Engineer: What is the target, and where is the site?

Analyst: It is a CAP domain-containing protein from Eubacterium, possibly just one domain of it. The site spans a long loop, neighbouring strands and parts of helices, mixing acidic and hydrophobic side chains.

Engineer: The binder is a nanobody, and numbering runs sequentially along each chain.

The target sequence is: MFYFLSRVRTTECDELFSYTRPDGTSYFTAFKQAGIDDWTRRAENLAEDYDTPAEVVNAWMKSPTHKANIMNGEFEYIGIGCVKVGEHIYWTQEFLTR

The starting nanobody is: QVQLQESGGGLVQAGGSLRLSCAVSGITVSKNSMYWYRQAPGKQRELVAIITKRGTTLYADSAKGRFTISRDNTKNTVYLQMDNLKPEDTAVYYCNATRRIDQYWGQGTQVTVSS

A model of the two together, with the target as the first chain:
Amino acid sequence: MFYFLSRVRTTECDELFSYTRPDGTSYFTAFKQAGIDDWTRRAENLAEDYDTPAEVVNAWMKSPTHKANIMNGEFEYIGIGCVKVGEHIYWTQEFLTR
Amino acid sequence: QVQLQESGGGLVQAGGSLRLSCAVSGITVSKNSMYWYRQAPGKQRELVAIITKRGTTLYADSAKGRFTISRDNTKNTVYLQMDNLKPEDTAVYYCNATRRIDQYWGQGTQVTVSS
Repeated sequence: MFYFLSRVRTTECDELFSYTRPDGTSYFTAFKQAGIDDWTRRAENLAEDYDTPAEVVNAWMKSPTHKANIMNGEFEYIGIGCVKVGEHIYWTQEFLTR
Repeated sequence: QVQLQESGGGLVQAGGSLRLSCAVSGITVSKNSMYWYRQAPGKQRELVAIITKRGTTLYADSAKGRFTISRDNTKNTVYLQMDNLKPEDTAVYYCNATRRIDQYWGQGTQVTVSS
């Protein structure tokens, strides 16, 4: 379930690399569509065009807002996505607490 | 070094039109999603319009039918055509881009719509 959320959001990034989805709604509507609607908090980190997991995690950890999501001890679940489309590679992290 | 510079704001009467420009350097507007946001006094910054790297456009409900985002790839410039302006459109308008994990913001241009 959480894996499918990450895959959907990562795939959408090729069409629109944004916390806004291609249909104009916020990223958290993907949680509901994946059957996840009982959260009290949620978050998402996005990245494009890093070649390896180590590079993207290092970049997120140097960014205060992205690092805050990774380091937030209240988040209980994390989903990770990576999709390559043509010359672009997209990365997502999906965070949830109930 | 990425720079975004907005222009074209000003004072306009309700029902009027303005065209905002965002001159971009350091990022190619045809290869990145580009955004317009606005922030009215005492409110949170809100998304207004998006143009994707594939040229698809998306609008906030408040902007649909009145605003048009476009780009000129030869000038590396993004535009926001604003028609039928209303007093509630009064805000500072910001051009924005995201590349890799970073966001880049212009300094903003003031739009004031009088009744």

What are the comparisons based on?

Analyst: Both the structures and the outcomes judged from their interfaces are computed, not measured.

Engineer: What does swapping the binder's isoleucine 101 to tyrosine in CDR3 do?

Analyst: It ranks worse than the starting design, which remains the current lead. Neither can be placed reliably on the target, so contacts offer no explanation.

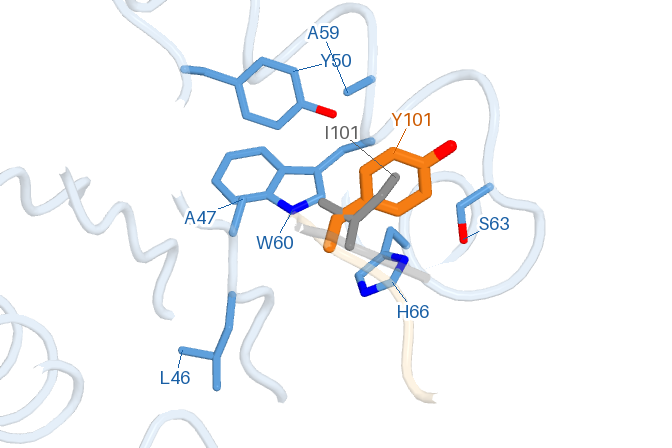
Isoleucine 101 to tyrosine near the target's Tyr50 and Trp60, with the old side chain gray, the new one orange and target residues blue. Here and below, any dashes link polar atoms that lie close in one sampled model; the text goes by what most predictions agree on, which may be fewer bonds.

Engineer: And arginine 100 to aspartate, next door?

Analyst: That is expected to be a weaker binder and is dropped. The charge reverses, but with both binding positions uncertain, no particular contact can be blamed.

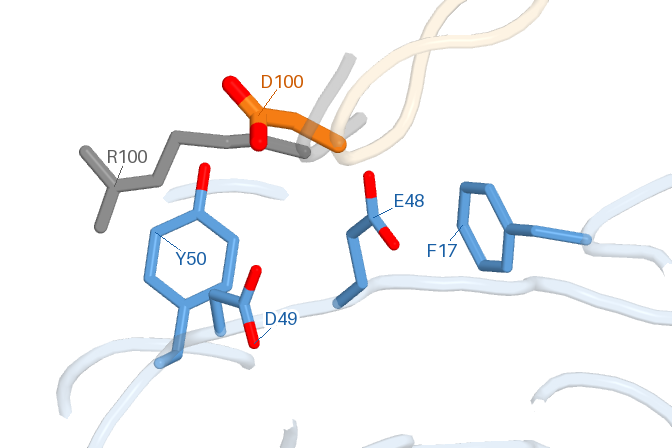
Arginine 100 to aspartate, with the target's Glu48, Asp49 and Tyr50.

Engineer: What about tyrosine 35 to serine in CDR1?

Analyst: It ranks better and becomes the current lead. The nanobody now has a credible position on the target, although Ser35 makes no consistent contact itself. Removing the bulky ring may let the surrounding binder surface settle into place.

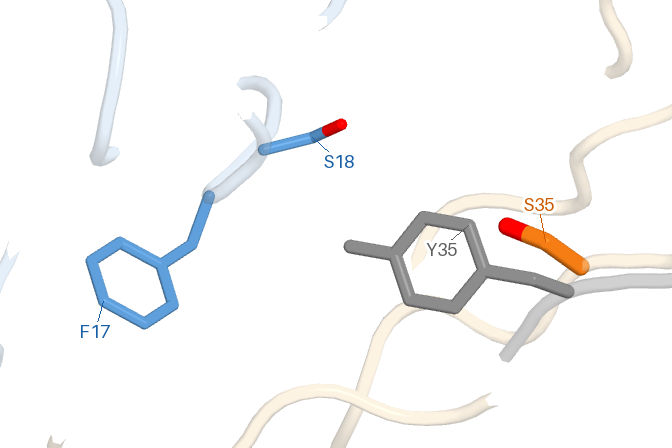
Tyrosine 35 to serine, with the target's Phe17 and Ser18.

Engineer: With Ser35 in place, how does arginine 100 to glutamine fare?

Analyst: Worse in the ranking, so arginine stays. The binder's Arg100 forms hydrogen bonds from its backbone to the target's Glu48, another to the backbone of Asp49, and rests against Tyr50. With shorter, neutral glutamine, the placement becomes uncertain, suggesting that arginine helps anchor CDR3.

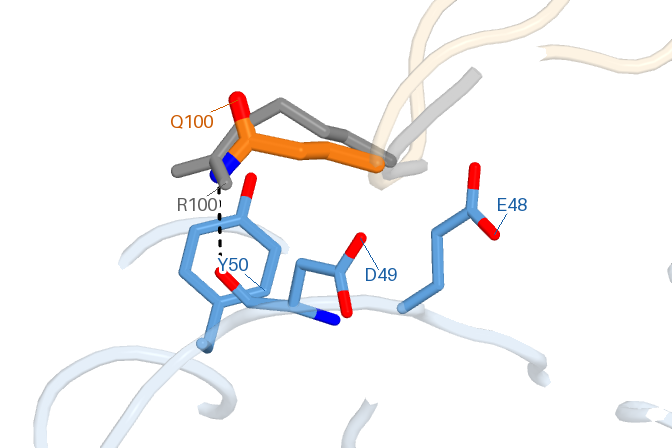
Arginine 100 to glutamine, with the target's Glu48, Asp49 and Tyr50.

Engineer: What comes of lysine 53 to arginine in CDR2?

Analyst: The ranking is about level, and lysine is kept. Lys53 makes a salt bridge with the target's Asp14 and a hydrogen bond to Tyr90. Arginine keeps the Tyr90 bond, adds one to His88 and pairs with Glu48 instead, while the binder's Leu58 gains the target's Gly24. The exchange seems to balance out.

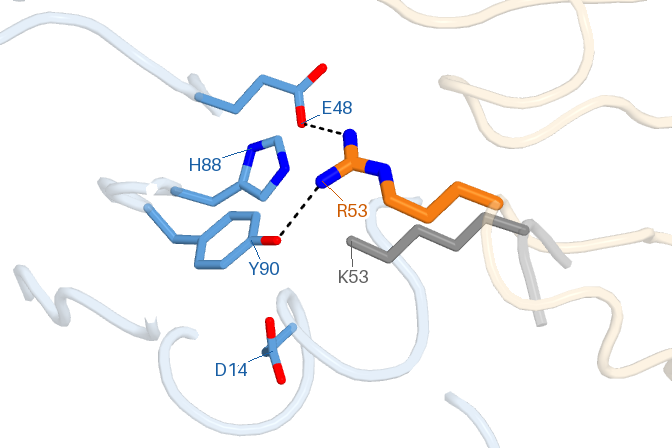
Lysine 53 to arginine, with the target's Asp14, Glu48, His88 and Tyr90.

Engineer: And glutamine 103 to aspartate in CDR3?

Analyst: It ranks much the same, leaving the current lead unchanged. Gln103 only grazes the target's Tyr19 and aspartate has no lasting contact, so there is probably little to lose here.

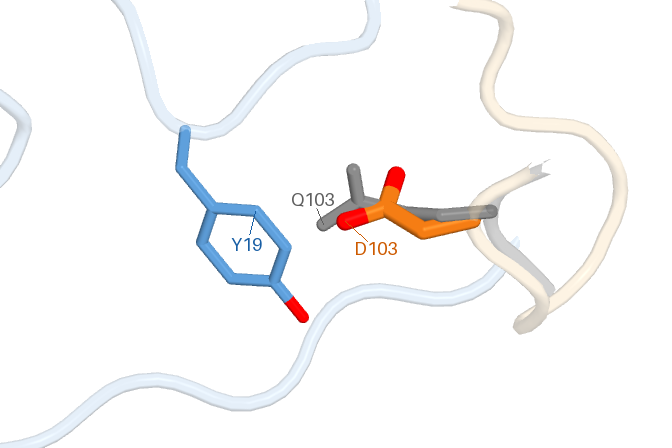
Glutamine 103 to aspartate, with the target's Tyr19.

Engineer: How does isoleucine 101 to lysine compare?

Analyst: A far weaker binder is expected, and the swap is discarded. The binder's Ile101 nestles against the target's Ala47, Tyr50, Ala59 and Trp60, whereas the lysine version has no dependable placement. A charge is probably costly in such a hydrophobic patch.

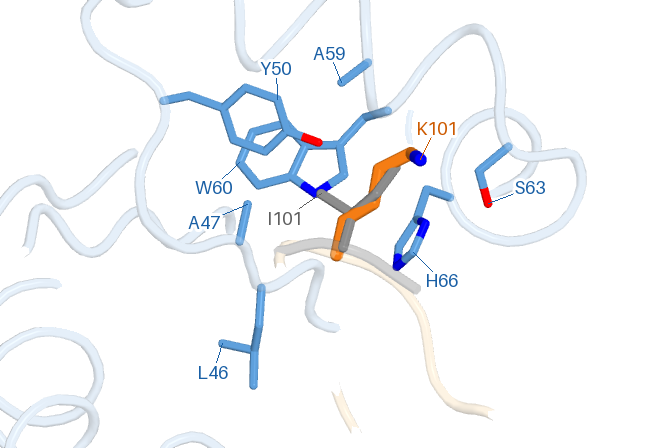
Isoleucine 101 to lysine, with the target's Ala47, Tyr50, Ala59 and Trp60.

Engineer: What about threonine 52 to histidine in CDR2?

Analyst: This step ranks worse, so threonine remains. Thr52 lies against the target's Leu16, and with histidine the model no longer settles on a position for the nanobody. The larger ring may not fit so close to the target's loop.

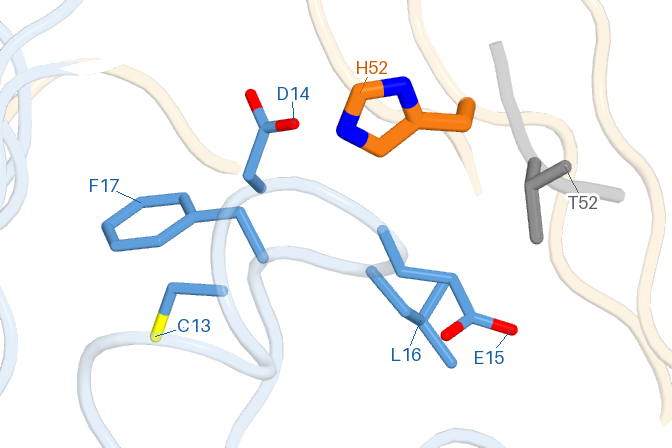
Threonine 52 to histidine, with the target's Glu15, Leu16 and Phe17.

Engineer: And arginine 99 to lysine in CDR3?

Analyst: The ranking hardly moves, and the current lead keeps arginine. Both side chains just brush the target's Glu48, and both are positive, which may make them interchangeable in this design.

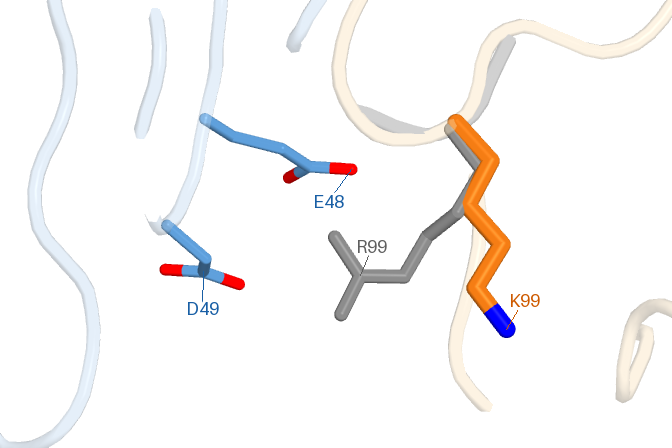
Arginine 99 to lysine, with the target's Glu48 and Asp49.

Engineer: What happens with arginine 100 to phenylalanine?

Analyst: It is expected to bind more weakly and is set aside. The arrangement that held Arg100 against the target's Glu48, Asp49 and Tyr50 gives way to an uncertain one. A ring could in principle stack on Tyr50, but it offers neither charge nor side-chain hydrogen bonds.

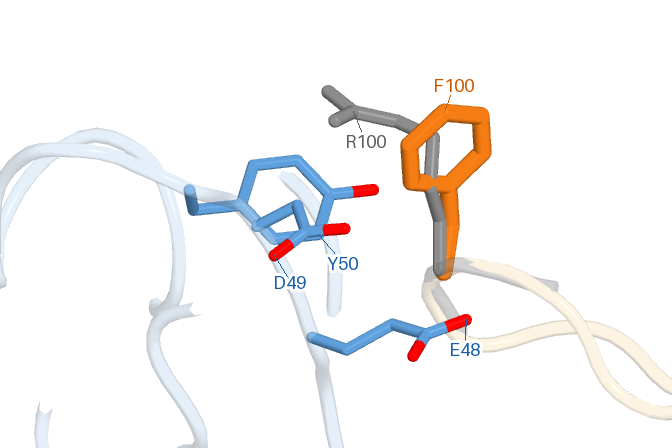
Arginine 100 to phenylalanine, with the target's Glu48, Asp49 and Tyr50.

Engineer: How about arginine 54 to tyrosine in CDR2?

Analyst: That is expected to be a stronger binder, and it takes over as the current lead. Arg54 made a salt bridge with the target's Asp14 and a hydrogen bond to its backbone. Tyrosine still hydrogen-bonds to Asp14 and also lies against both Asp14 and Glu15. The broader contact apparently outweighs the lost charge pair.

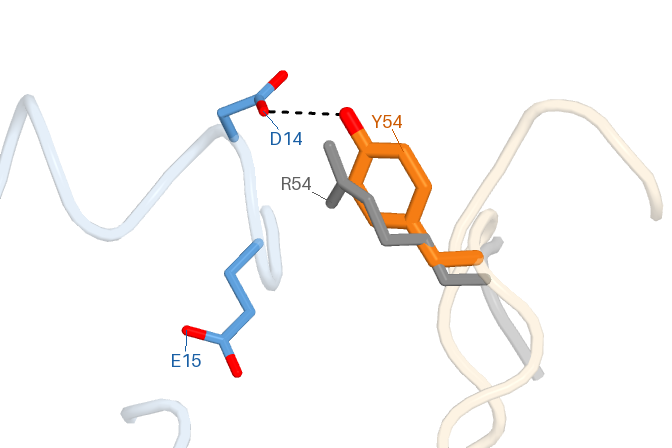
Arginine 54 to tyrosine, with the target's Asp14 and Glu15.

Engineer: With Tyr54 carried forward, what does leucine 58 to glutamate in CDR2 do?

Analyst: It ranks worse, so leucine stays. Leu58 rests on the target's Pro22, while glutamate moves to Asp23, putting like charges together. The binder's Ile50 also loses the target's Thr20. The binder's Ser33 gains contacts with Glu15 and Leu16, and its Tyr37 a hydrogen bond to Thr20, but these apparently fail to compensate.

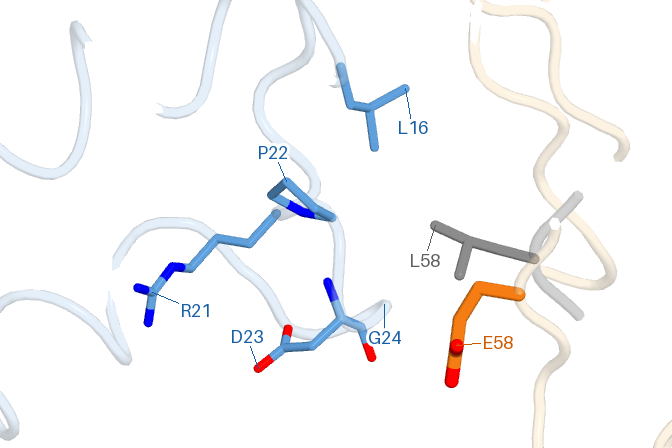
Leucine 58 to glutamate, with the target's Pro22 and Asp23.

Engineer: And leucine 58 to phenylalanine?

Analyst: Phenylalanine ranks far worse and is rejected. It keeps the target's Pro22 and reaches Glu15, and the binder's Leu47 gains the target's Thr20. But the binder's Lys53 and Arg99 lose their salt bridges to Asp14 and Glu48 respectively, and its Tyr54 leaves Glu15. The larger ring seems to shift the nanobody, costing contacts in both CDR2 and CDR3.

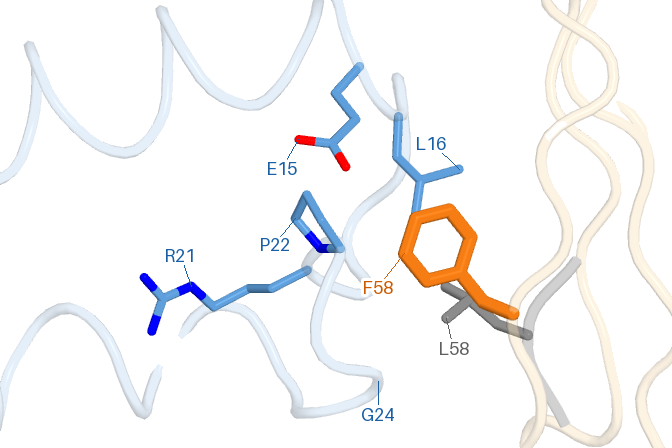
Leucine 58 to phenylalanine, with the target's Glu15 and Pro22.

Engineer: What about threonine 98 to leucine in CDR3?

Analyst: The design ranks better, making it the current lead. Thr98 touched the target's Phe17, and leucine extends that contact to Tyr19. A longer, nonpolar side chain plausibly covers these aromatic residues more fully.

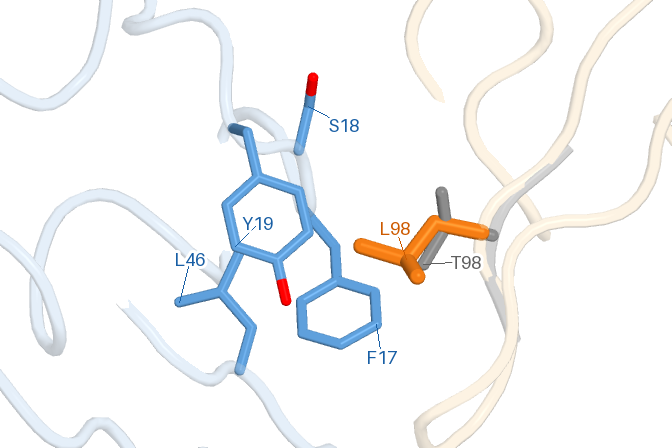
Threonine 98 to leucine, with the target's Phe17 and Tyr19.

Engineer: Building on Leu98, how does isoleucine 101 to leucine fare?

Analyst: Predicted binding is about the same, and isoleucine is retained. Both fit against the target's Ala47, Tyr50, Ala59 and Trp60, and both hydrogen-bond to His66 through their backbone. Leucine also leans on His66, without evident benefit. The patch appears to accept either aliphatic shape.

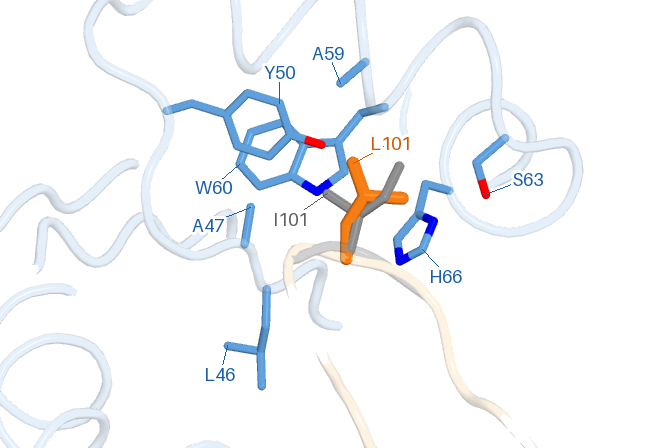
Isoleucine 101 to leucine, with the target's Tyr50, Trp60 and His66.

Engineer: What does lysine 53 to arginine do in this background?

Analyst: Here it is expected to be a weaker binder, so lysine stays. Arginine again trades the target's Asp14 for Glu48 and keeps Tyr90, and the binder's Leu58 again reaches Gly24. This time there is no bond to the target's His88, and the binder's Tyr54 loses Glu15. Those differences may explain why a previously neutral swap now carries a cost.

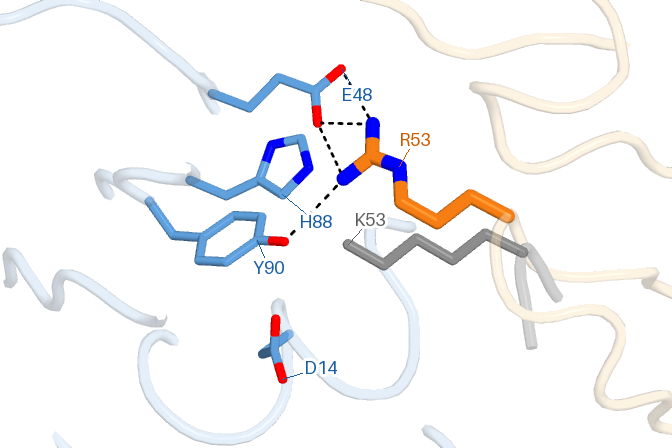
Lysine 53 to arginine, with the target's Asp14, Glu48 and Tyr90.

Engineer: And leucine 58 to isoleucine?

Analyst: The two rank about equally, and the current lead stands. Each sits on the target's Pro22. Taken with glutamate and phenylalanine, this suggests the position suits a medium-sized aliphatic side chain.

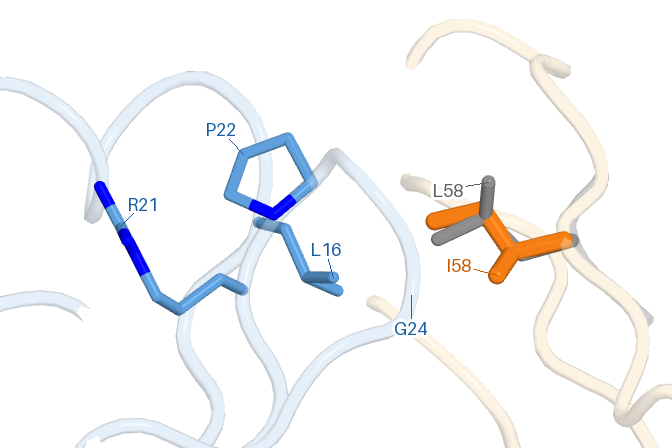
Leucine 58 to isoleucine, with the target's Leu16 and Pro22.

Engineer: What about arginine 100 to threonine?

Analyst: It ranks far worse and is not kept. Threonine preserves the backbone hydrogen bonds to the target's Glu48 and the contact with Tyr50, but loses the bond to the backbone of Asp49. Since every replacement tried here fares worse, arginine's reach and positive charge probably matter beside these acidic residues.

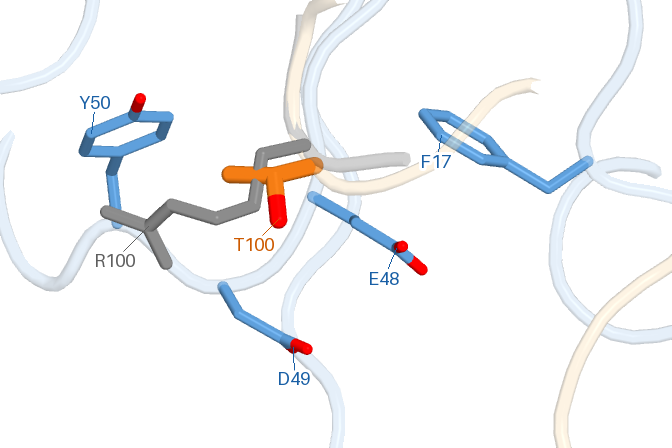
Arginine 100 to threonine, with the target's Glu48, Asp49 and Tyr50.

Engineer: Which design comes out best overall?

Analyst: The one combining tyrosine 35 to serine, arginine 54 to tyrosine and threonine 98 to leucine. It ranks far better than the start, though its predicted interface is only moderately confident and real binding is unknown.

Its sequence is: QVQLQESGGGLVQAGGSLRLSCAVSGITVSKNSMSWYRQAPGKQRELVAIITKYGTTLYADSAKGRFTISRDNTKNTVYLQMDNLKPEDTAVYYCNALRRIDQYWGQGTQVTVSS

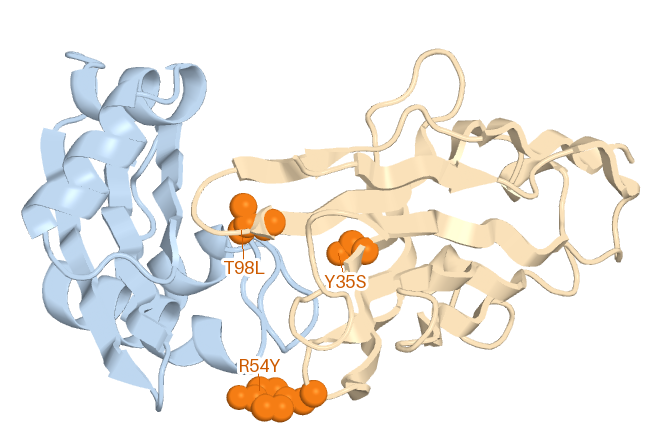
The whole final complex, with the target pale blue, the binder pale orange and side chains that differ from the start as orange spheres.

Engineer: So what does this target want from a binder?

Analyst: The predictions favor an interface carried by CDR2 and CDR3, with small serine at binder position 35.

In CDR3, they favor leucine at 98 against the target's Phe17 and Tyr19, and a positive residue at 99, where arginine ends up paired with Glu48 and Asp49. Position 100 calls for arginine along the target's Glu48 to Tyr50, and 101 for isoleucine or leucine in the patch around Trp60.

In CDR2, the binder's Ile50 and compact Thr52 cover the target's Leu16. Lysine is favored at 53 for the target's Asp14 and Tyr90, tyrosine at 54 for Asp14 and Glu15, and leucine or isoleucine at 58 for Pro22.

The predictions argue against replacing Arg100, putting charge or aromatic bulk at 58 or 101, placing histidine at 52, or combining Arg53 with Tyr54 and Leu98.